The target is a DUF2203 domain-containing protein from the FCB group: MKYLHEKHFTIEEAKSLVEQIKPLVARMIELKRILDLKGYDIYQHRYFTGSPNGEKNYPPEVEELVGLIEEIENMGVLVKGIEQGLIDFPHIRQNGQEVYLCWMYGESSINYWHTISEGFMGRKPIEEI

The starting design is a 91-residue minibinder: MSDEEKERRLEAIKELREFAKELEREPDEEPDPVVGWLRRYFIRQIKDLREMAEYALETGNTDGMIEFFAFLRSLGPYRPYRPRRRRRRRR

A model of the two together, with the target as the first chain:
Amino acid sequence: MKYLHEKHFTIEEAKSLVEQIKPLVARMIELKRILDLKGYDIYQHRYFTGSPNGEKNYPPEVEELVGLIEEIENMGVLVKGIEQGLIDFPHIRQNGQEVYLCWMYGESSINYWHTISEGFMGRKPIEEI
Amino acid sequence: MSDEEKERRLEAIKELREFAKELEREPDEEPDPVVGWLRRYFIRQIKDLREMAEYALETGNTDGMIEFFAFLRSLGPYRPYRPRRRRRRRR
């Protein structure tokens, strides 16, 4: 297998998809905020080992959040930060290198990219791609 | 990056590795499908975060340090400072 991902976006395809996913990402951020206000921490490991009683022990916002992240990622992108609305788009540079185009909710468009190993910390302006 | 800051990051990576091992351990009972999905999603996130932290330490790239700490905070339960009961002083 030559690349990590099966699907890759051109810069223009990623820009178009950003416009489509903005309302989904906004809702994702809001759901996380609602859960935080309720004091429900989705990151607690005890929710990942099952309930001793077998009952659902989470608010309905958890199921909606999971569904939204799944819906977004089914478009071929990755949700890298729920609270931040941080989305990575697989892309192949002209030199053949697989990278991520990077968008965070609130940014006007796709203005950054990074290598897979550098991640968000290594974001570079799109002009350098 | 200072030697002290580098040591703190190495310890955080070590704790992340231990947390990831705990998440990867098979549950005693079959989980609810939503819980199972979250578990797999967070395991992926923890592996990605660890790789980025190790790369930053190896290369000395500090440009994204603020964003790195914000990303660590978003992962919640692995944070060594927030679940203080998990990080008692050694005795």
């Amino acid at each position: 297998m030559k690349y990590l991902h099966e699907k890759h976006f051109t810069i223009e395809e990623a820009k178009s998809l950003v416009e489509q996913i903005k309302p989904l990402v906004a809702r994702m951020i809001e759901l996380k905020r609602i859960l935080d206000l309720k004091g429900y921490d989705i990151y607690q490991h005890r929710y990942f080992t099952g309930s001793p009683n077998g009952e659902k022990n989470y608010p309905p916002e958890v199921e909606e959040l999971v569904g939204l992240i799944e819906e977004i990622e089914n478009m071929g992108v990755l949700v890298k930060g729920i609270e931040q609305g941080l989305i990575d788009f697989p892309h192949i540079r002209q030199n053949g290198q697989e990278v991520y185009l990077c968008w965070m909710y609130g940014e006007s468009s796709i203005n950054y990219w990074h290598t897979i190993s550098e991640g968000f910390m290594g974001r570079k302006p799109i002009e350098e791609i | 990056m200072s030697d002290e800051e580098k040591e703190r990051r190495l310890e955080a990576i070590k704790e992340l590795r231990e947390f990831a091992k705990e998440l990867e351990r098979e549950p005693d009972e079959e989980p609810d499908p939503v819980v199972g999905w979250l578990r797999r999603y967070f395991i992926r996130q923890i592996k990605d975060l660890r790789e980025m932290a190790e790369y930053a330490l190896e290369t000395g790239n500090t440009d994204g340090m603020i964003e790195f700490f914000a990303f660590l905070r978003s992962l919640g339960p692995y944070r060594p400072y927030r679940p203080r009961r998990r990080r008692r002083r050694r005795r």

The target's site combines hydrophobic residues (I42, Y43, Y58, V66, I69, I82), charged ones (E70, E73, K80) and a loop spanning S117 to G122. The binder meets it mainly through helix 2. All structures and outcomes here are computed predictions, not assay results.

Each round modifies the reference, the best design so far. Residues belong to the binder unless marked as the target's.

## Round 1

V35 rests against target Y47, F48 and Y58, and R44 forms a salt bridge with target E73. Which is predicted to bind more tightly, the V35->L, R44->S variant or the reference?

The reference. The variant cannot be placed reliably. Losing the salt bridge may matter, but either replacement could be responsible.

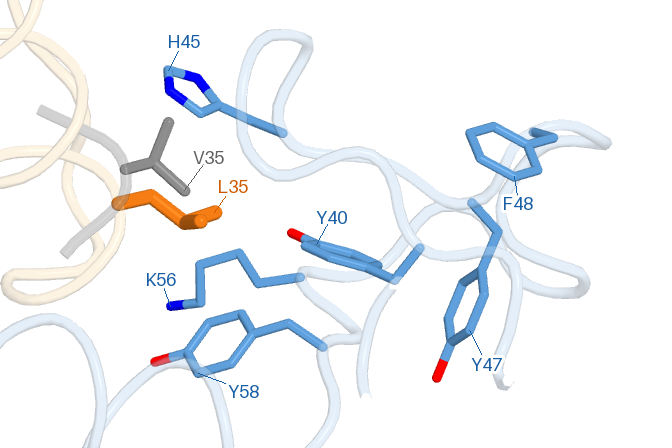
V35->L near target Y47, F48 and Y58, with the old side chain gray, the new one orange and target residues blue. In every panel, a dashed line is a polar contact in that particular model; a bond that most other predictions lack is treated as absent in the text.

## Round 2

R44 pairs with target E73, while Q45 touches target K80 and hydrogen-bonds to its backbone. Do R44->I and Q45->V make the binder less sticky?

Yes, it is predicted to be less sticky. No dependable pose emerges, though neither hydrophobic side chain could supply those polar interactions.

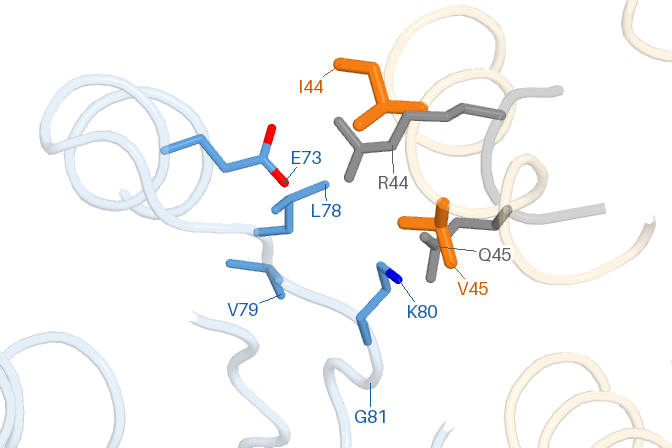
R44->I and Q45->V, overlaid on the earlier pose, near target E73 and K80.

## Round 3

P27 touches target T49, and R86 hydrogen-bonds to target H45. Are P27->S and R86->L likely to hurt the interaction?

No, predicted binding stays about the same, and the reference stands. Both positions disengage and F42 leaves target I42. In possible compensation, the shifted pose lets W37 hydrogen-bond to target E70 and R39 reach target H45.

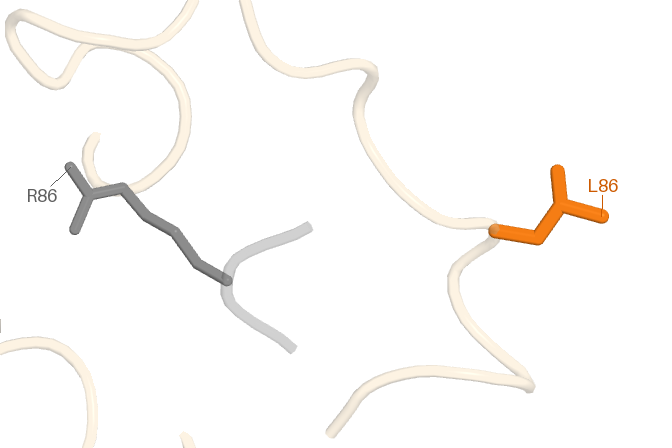
R86->L in the new pose, with no target residue close enough to draw.

## Round 4

Y55 lies against target S117 and E118. How is binding affected by Y55->W?

Very negatively, the prediction says. There is no trustworthy pose to inspect, but tryptophan may be too bulky beside this loop.

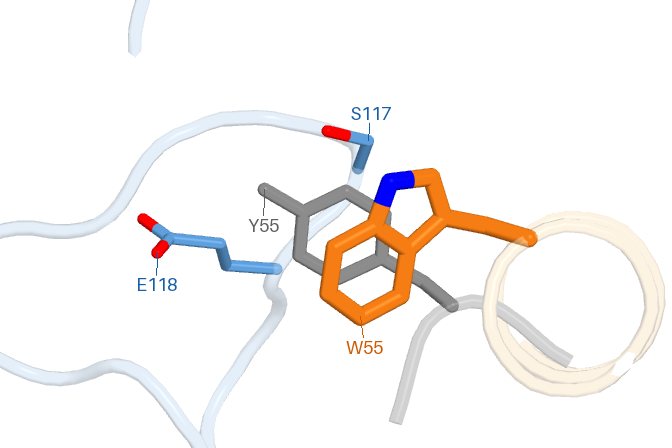
Y55->W, overlaid on the earlier pose, near target S117 and E118.

## Round 5

R39 contacts target F48, and S74 in helix 3 grazes target E83 and Q84. Compare the R39->Y, S74->H variant with the reference: which binds more tightly?

Neither; they look equivalent in the prediction. In a shifted pose, Y39 meets target R46, while H74 touches target Y43 and hydrogen-bonds to target E83. New contacts need not bring a gain, and neither replacement is kept.

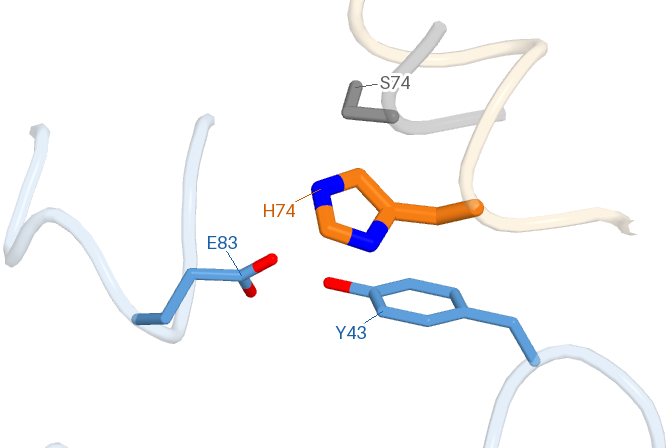
S74->H in the new pose, near target Y43 and E83.

## Round 6

F42 nestles among target I42, Y43 and F48, and R44 pairs with target E73. With F42->N and R44->K, does the binder become less sticky?

Yes, predicted binding weakens, and the pose is uncertain. Asparagine probably suits this hydrophobic patch poorly, though lysine may also be an imperfect substitute for arginine.

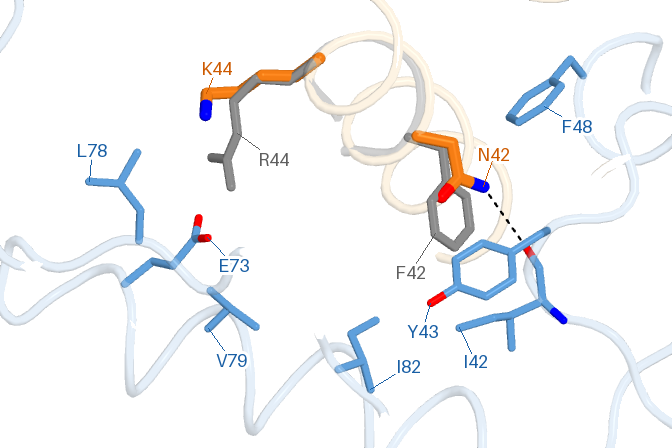
F42->N and R44->K near target I42, Y43, F48 and E73.

## Round 7

E29, in a loop, brushes target T49, S51 and P52. Is E29->K likely to hurt the interaction?

No, it is expected to stay about the same, so E29 remains. The pose shifts and K29 makes no lasting contact, suggesting that charge matters little here.

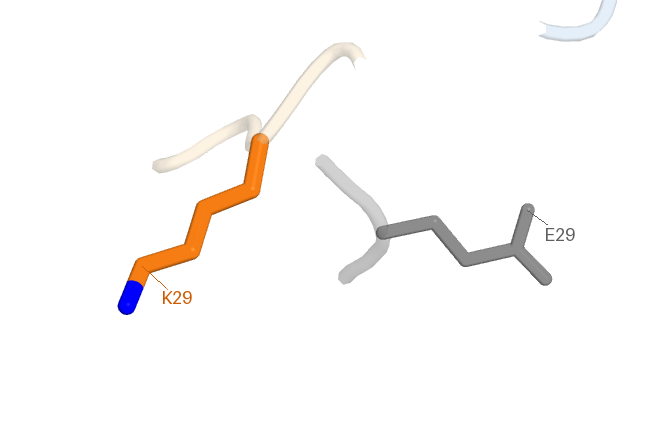
E29->K in the new pose, with no target residue within drawing range.

## Round 8

Y41 touches target I69 and I82 and hydrogen-bonds to the backbone of target V79. F68 in helix 3 meets target M121. How do Y41->M and F68->I affect binding?

Negatively, by prediction, with no clear pose. Both aromatic rings and the tyrosine hydroxyl are gone, and any of these losses could contribute.

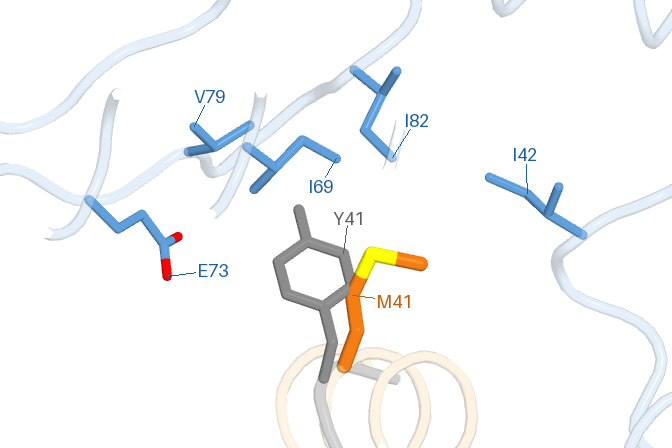
Y41->M near target I69, V79 and I82.

## Round 9

Q45 hydrogen-bonds to the backbone of target K80, and M52 rests on target G119. Which binds more tightly, the reference or the Q45->L, M52->Q variant?

The variant is predicted to, and it becomes the reference. The pose shifts: L45 leans on target K80 without the hydrogen bond, Q52 touches target E118 and G119, and Y41 settles against target V79. Polar glutamine may suit the loop, but this round cannot separate the replacements.

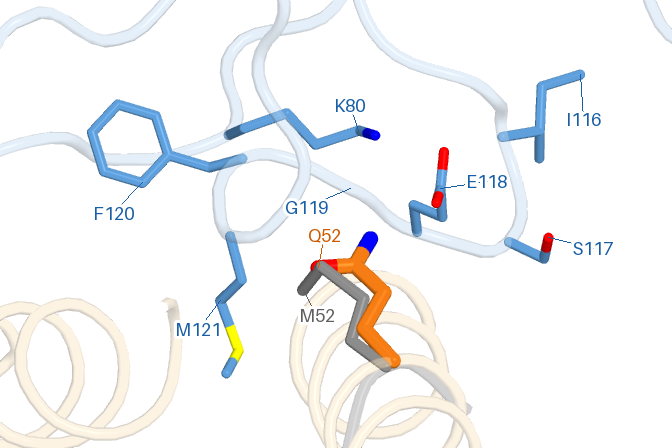
M52->Q near target E118, G119 and F120.

## Round 10

K21 in helix 1 has no persistent target contact. Does K21->E make the binder less sticky?

No, it is modelled as about equally sticky, and K21 stays. E21 is also unengaged, which probably explains the tolerance.

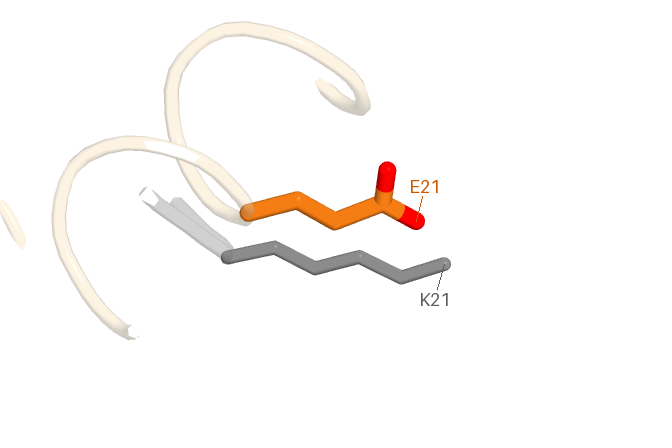
K21->E, with no target residue near enough to show.

## Round 11

E26 touches target T49, while S74 now lacks a regular partner. Are E26->V and S74->H likely to hurt?

No, predicted binding is much the same, and neither is adopted. V26 disengages, and H74 reaches target Y43. That gain may be offset as L23, R39 and F42 leave target F48 in the shifted pose.

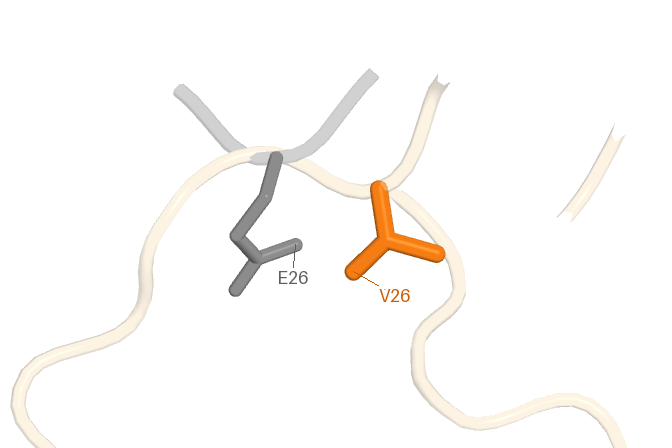
E26->V in the new pose, with no target residue close enough to draw.

## Round 12

Y41 contacts target I69, V79 and I82, while G64, in a loop, skims target M121. How is binding affected by Y41->D and G64->Y?

Negatively, according to the prediction. In a shifted pose, D41 hydrogen-bonds to target Y43, and Y64 lies against target E118, M121 and G122, hydrogen-bonding to the glutamate. These gains probably cannot repay the loss of a ring from the hydrophobic patch, though neither replacement is tried alone.

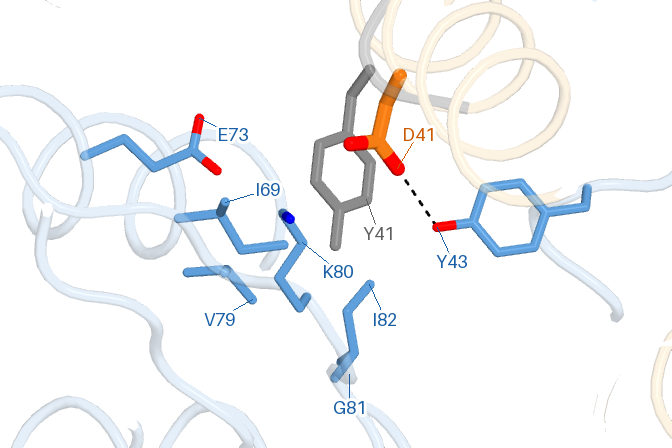
Y41->D near target Y43, I69, V79 and I82.

## Round 13

E26 touches target T49, and R79 in helix 4 grazes target Q44. Compare the E26->N, R79->K variant with the reference: which binds more tightly?

Neither; their predicted binding is similar, so the reference stands. The pose shifts, N26 disengages and K79 brushes target D41. Both positions seem peripheral.

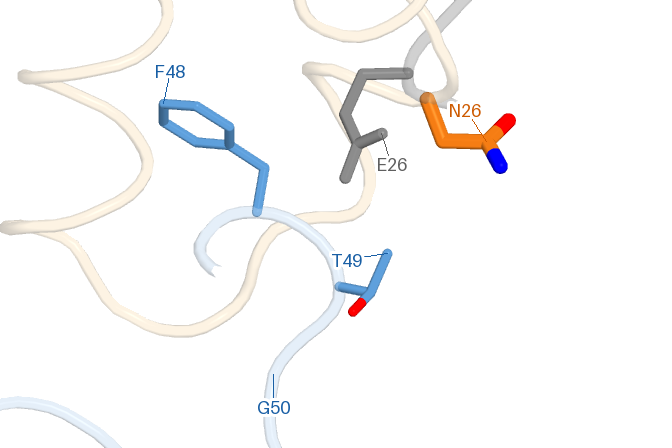
E26->N near target F48, T49 and G50.

## Round 14

L45 leans on target K80. Does restoring glutamine, L45->Q, make the binder less sticky?

No, it is predicted to be about as sticky, and L45 stays. Q45 regains its hydrogen bond to the backbone of target K80, while the pose shifts and Y41 loses packing against target I69 and V79. This variant differs from the start only by M52->Q, suggesting that Q52 supplies most of the gain in round 9.

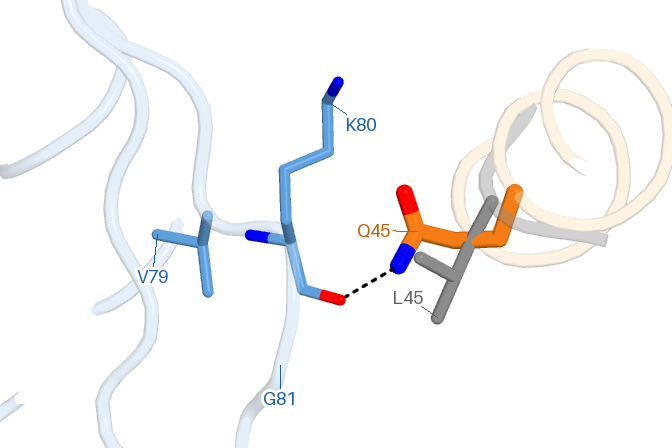
L45->Q near target V79, K80 and G81.

## Round 15

E22 in helix 1 touches target H45, and E26 touches target T49. Are E22->R and E26->D likely to hurt the interaction?

No, the computed interaction hardly changes, and neither is kept. Both positions disengage, perhaps balanced by Y81 reaching target Y40 and P59 as the binder moves.

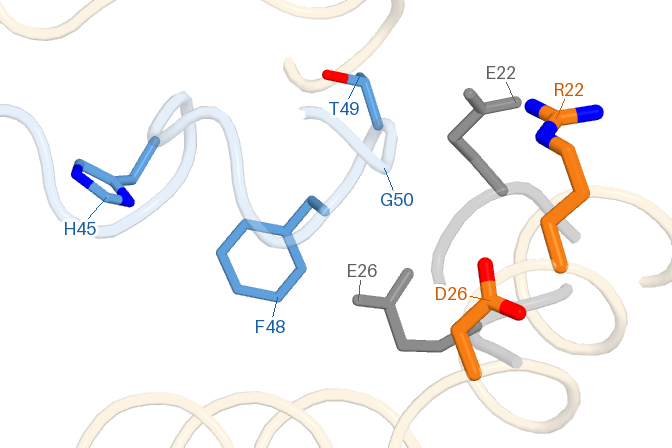
E22->R and E26->D near target H45 and T49.

## Round 16

L38 sits against target F48 and V66, and R39 also touches target F48. How do L38->K and R39->Q affect binding?

Very negatively in the prediction, leaving no credible pose. Burying a charge at position 38 is a plausible cause, although R39->Q may contribute.

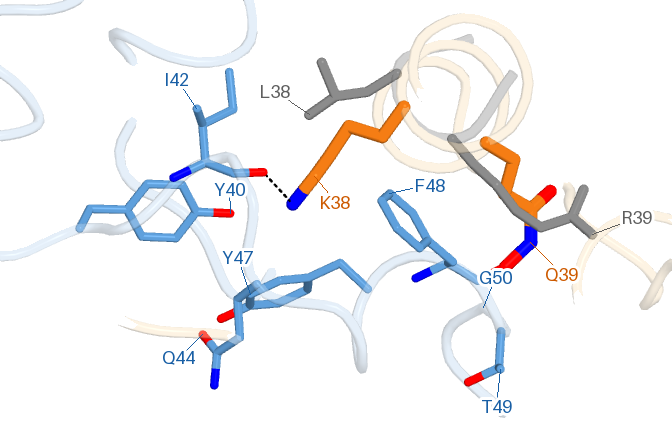
L38->K and R39->Q near target I42, Y47 and F48.

## Round 17

L75, in a loop, rests on target Y43. Which binds more tightly, the L75->R variant or the reference?

Neither, by prediction, so L75 remains. In the shifted pose R75 still touches target Y43, which may suffice despite the like charge of target K32 nearby.

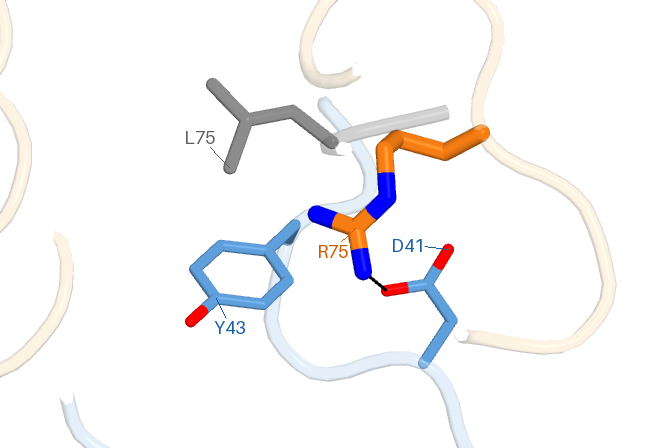
L75->R in the new pose, near target D41 and Y43.

## Round 18

In helix 4, P80 grazes target Q44 and P83 has no stable contact. With P80->S and P83->R, does the binder become less sticky?

No, it is predicted to become stickier, and both replacements join the reference. Neither position gains a contact. The pose shifts, with W37 hydrogen-bonding to target E70 while V35 and Y41 lose some packing. The contacts do not clearly explain the gain.

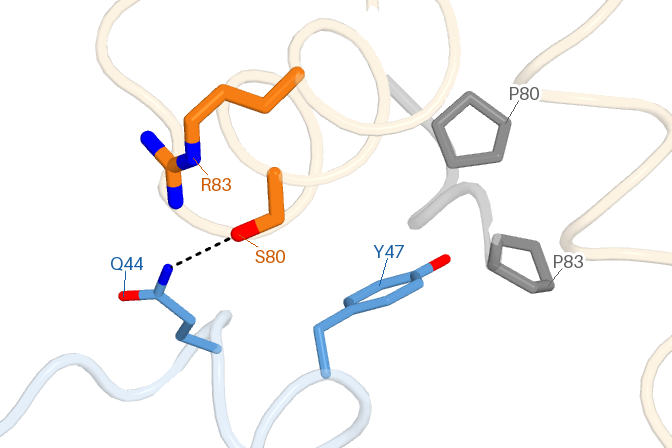
P80->S and P83->R in the new pose, near target Q44 and Y47.

## Round 19

W37 lies against target V66, I69 and E70, hydrogen-bonding to the glutamate. Is W37->F likely to hurt the interaction?

No, it is predicted to help, and it is kept. F37 retains those neighbours without the hydrogen bond, and Y41 again settles against target V79. The smaller ring may fit this target helix better.

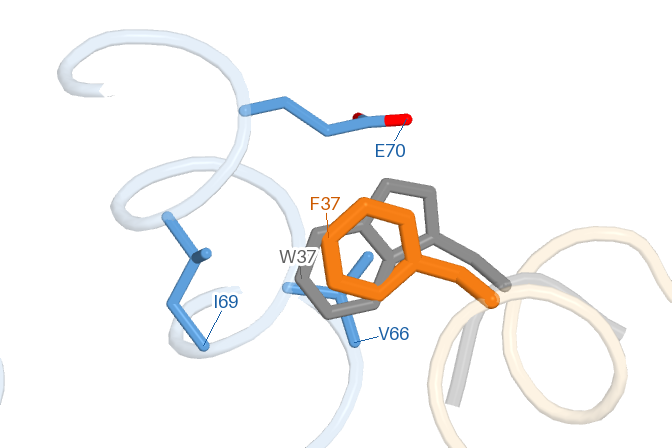
W37->F near target V66, I69 and E70.

## What the predictions favor

The best design carries W37->F, Q45->L, M52->Q, P80->S and P83->R, and is predicted to bind far better than the start: MSDEEKERRLEAIKELREFAKELEREPDEEPDPVVGFLRRYFIRLIKDLREQAEYALETGNTDGMIEFFAFLRSLGPYRSYRRRRRRRRRR

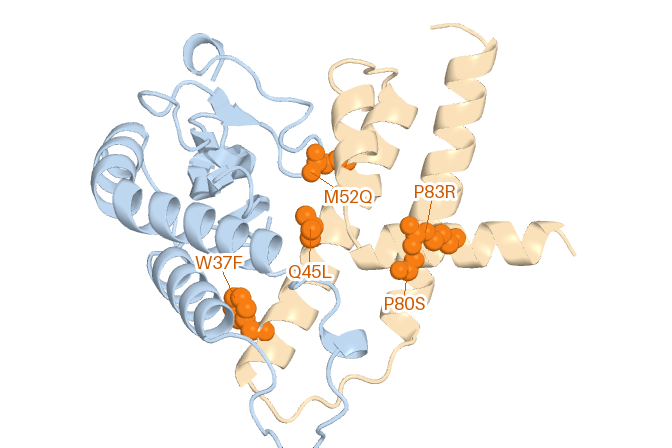
The final complex, with the target pale blue, the binder pale orange and side chains that differ from the start as orange spheres.

The predictions favor a hydrophobic face on helix 2. Phenylalanine is preferred over tryptophan at 37, L38 covers target I42 and V66, and F42 meets target Y43. Y41 offers both an aromatic ring and a hydrogen bond to the backbone of target V79.

Beside that face, the favored design pairs R44 with target E73 and D48 with target K80, while position 45 accepts leucine or glutamine. Along the target loop, polar Q52 hydrogen-bonds to the backbone of target F120, Y55 lies on target S117 and E118, and F68 meets target M121. S80 and R83 help as a pair, for unclear reasons, whereas the replacements tried from 21 to 29 change little.

The predictions argue most directly against tryptophan at 55. On the less certain evidence of paired replacements, they also discourage a charge at 38, losing the rings at 41, 42 or 68, and giving up arginine at 44.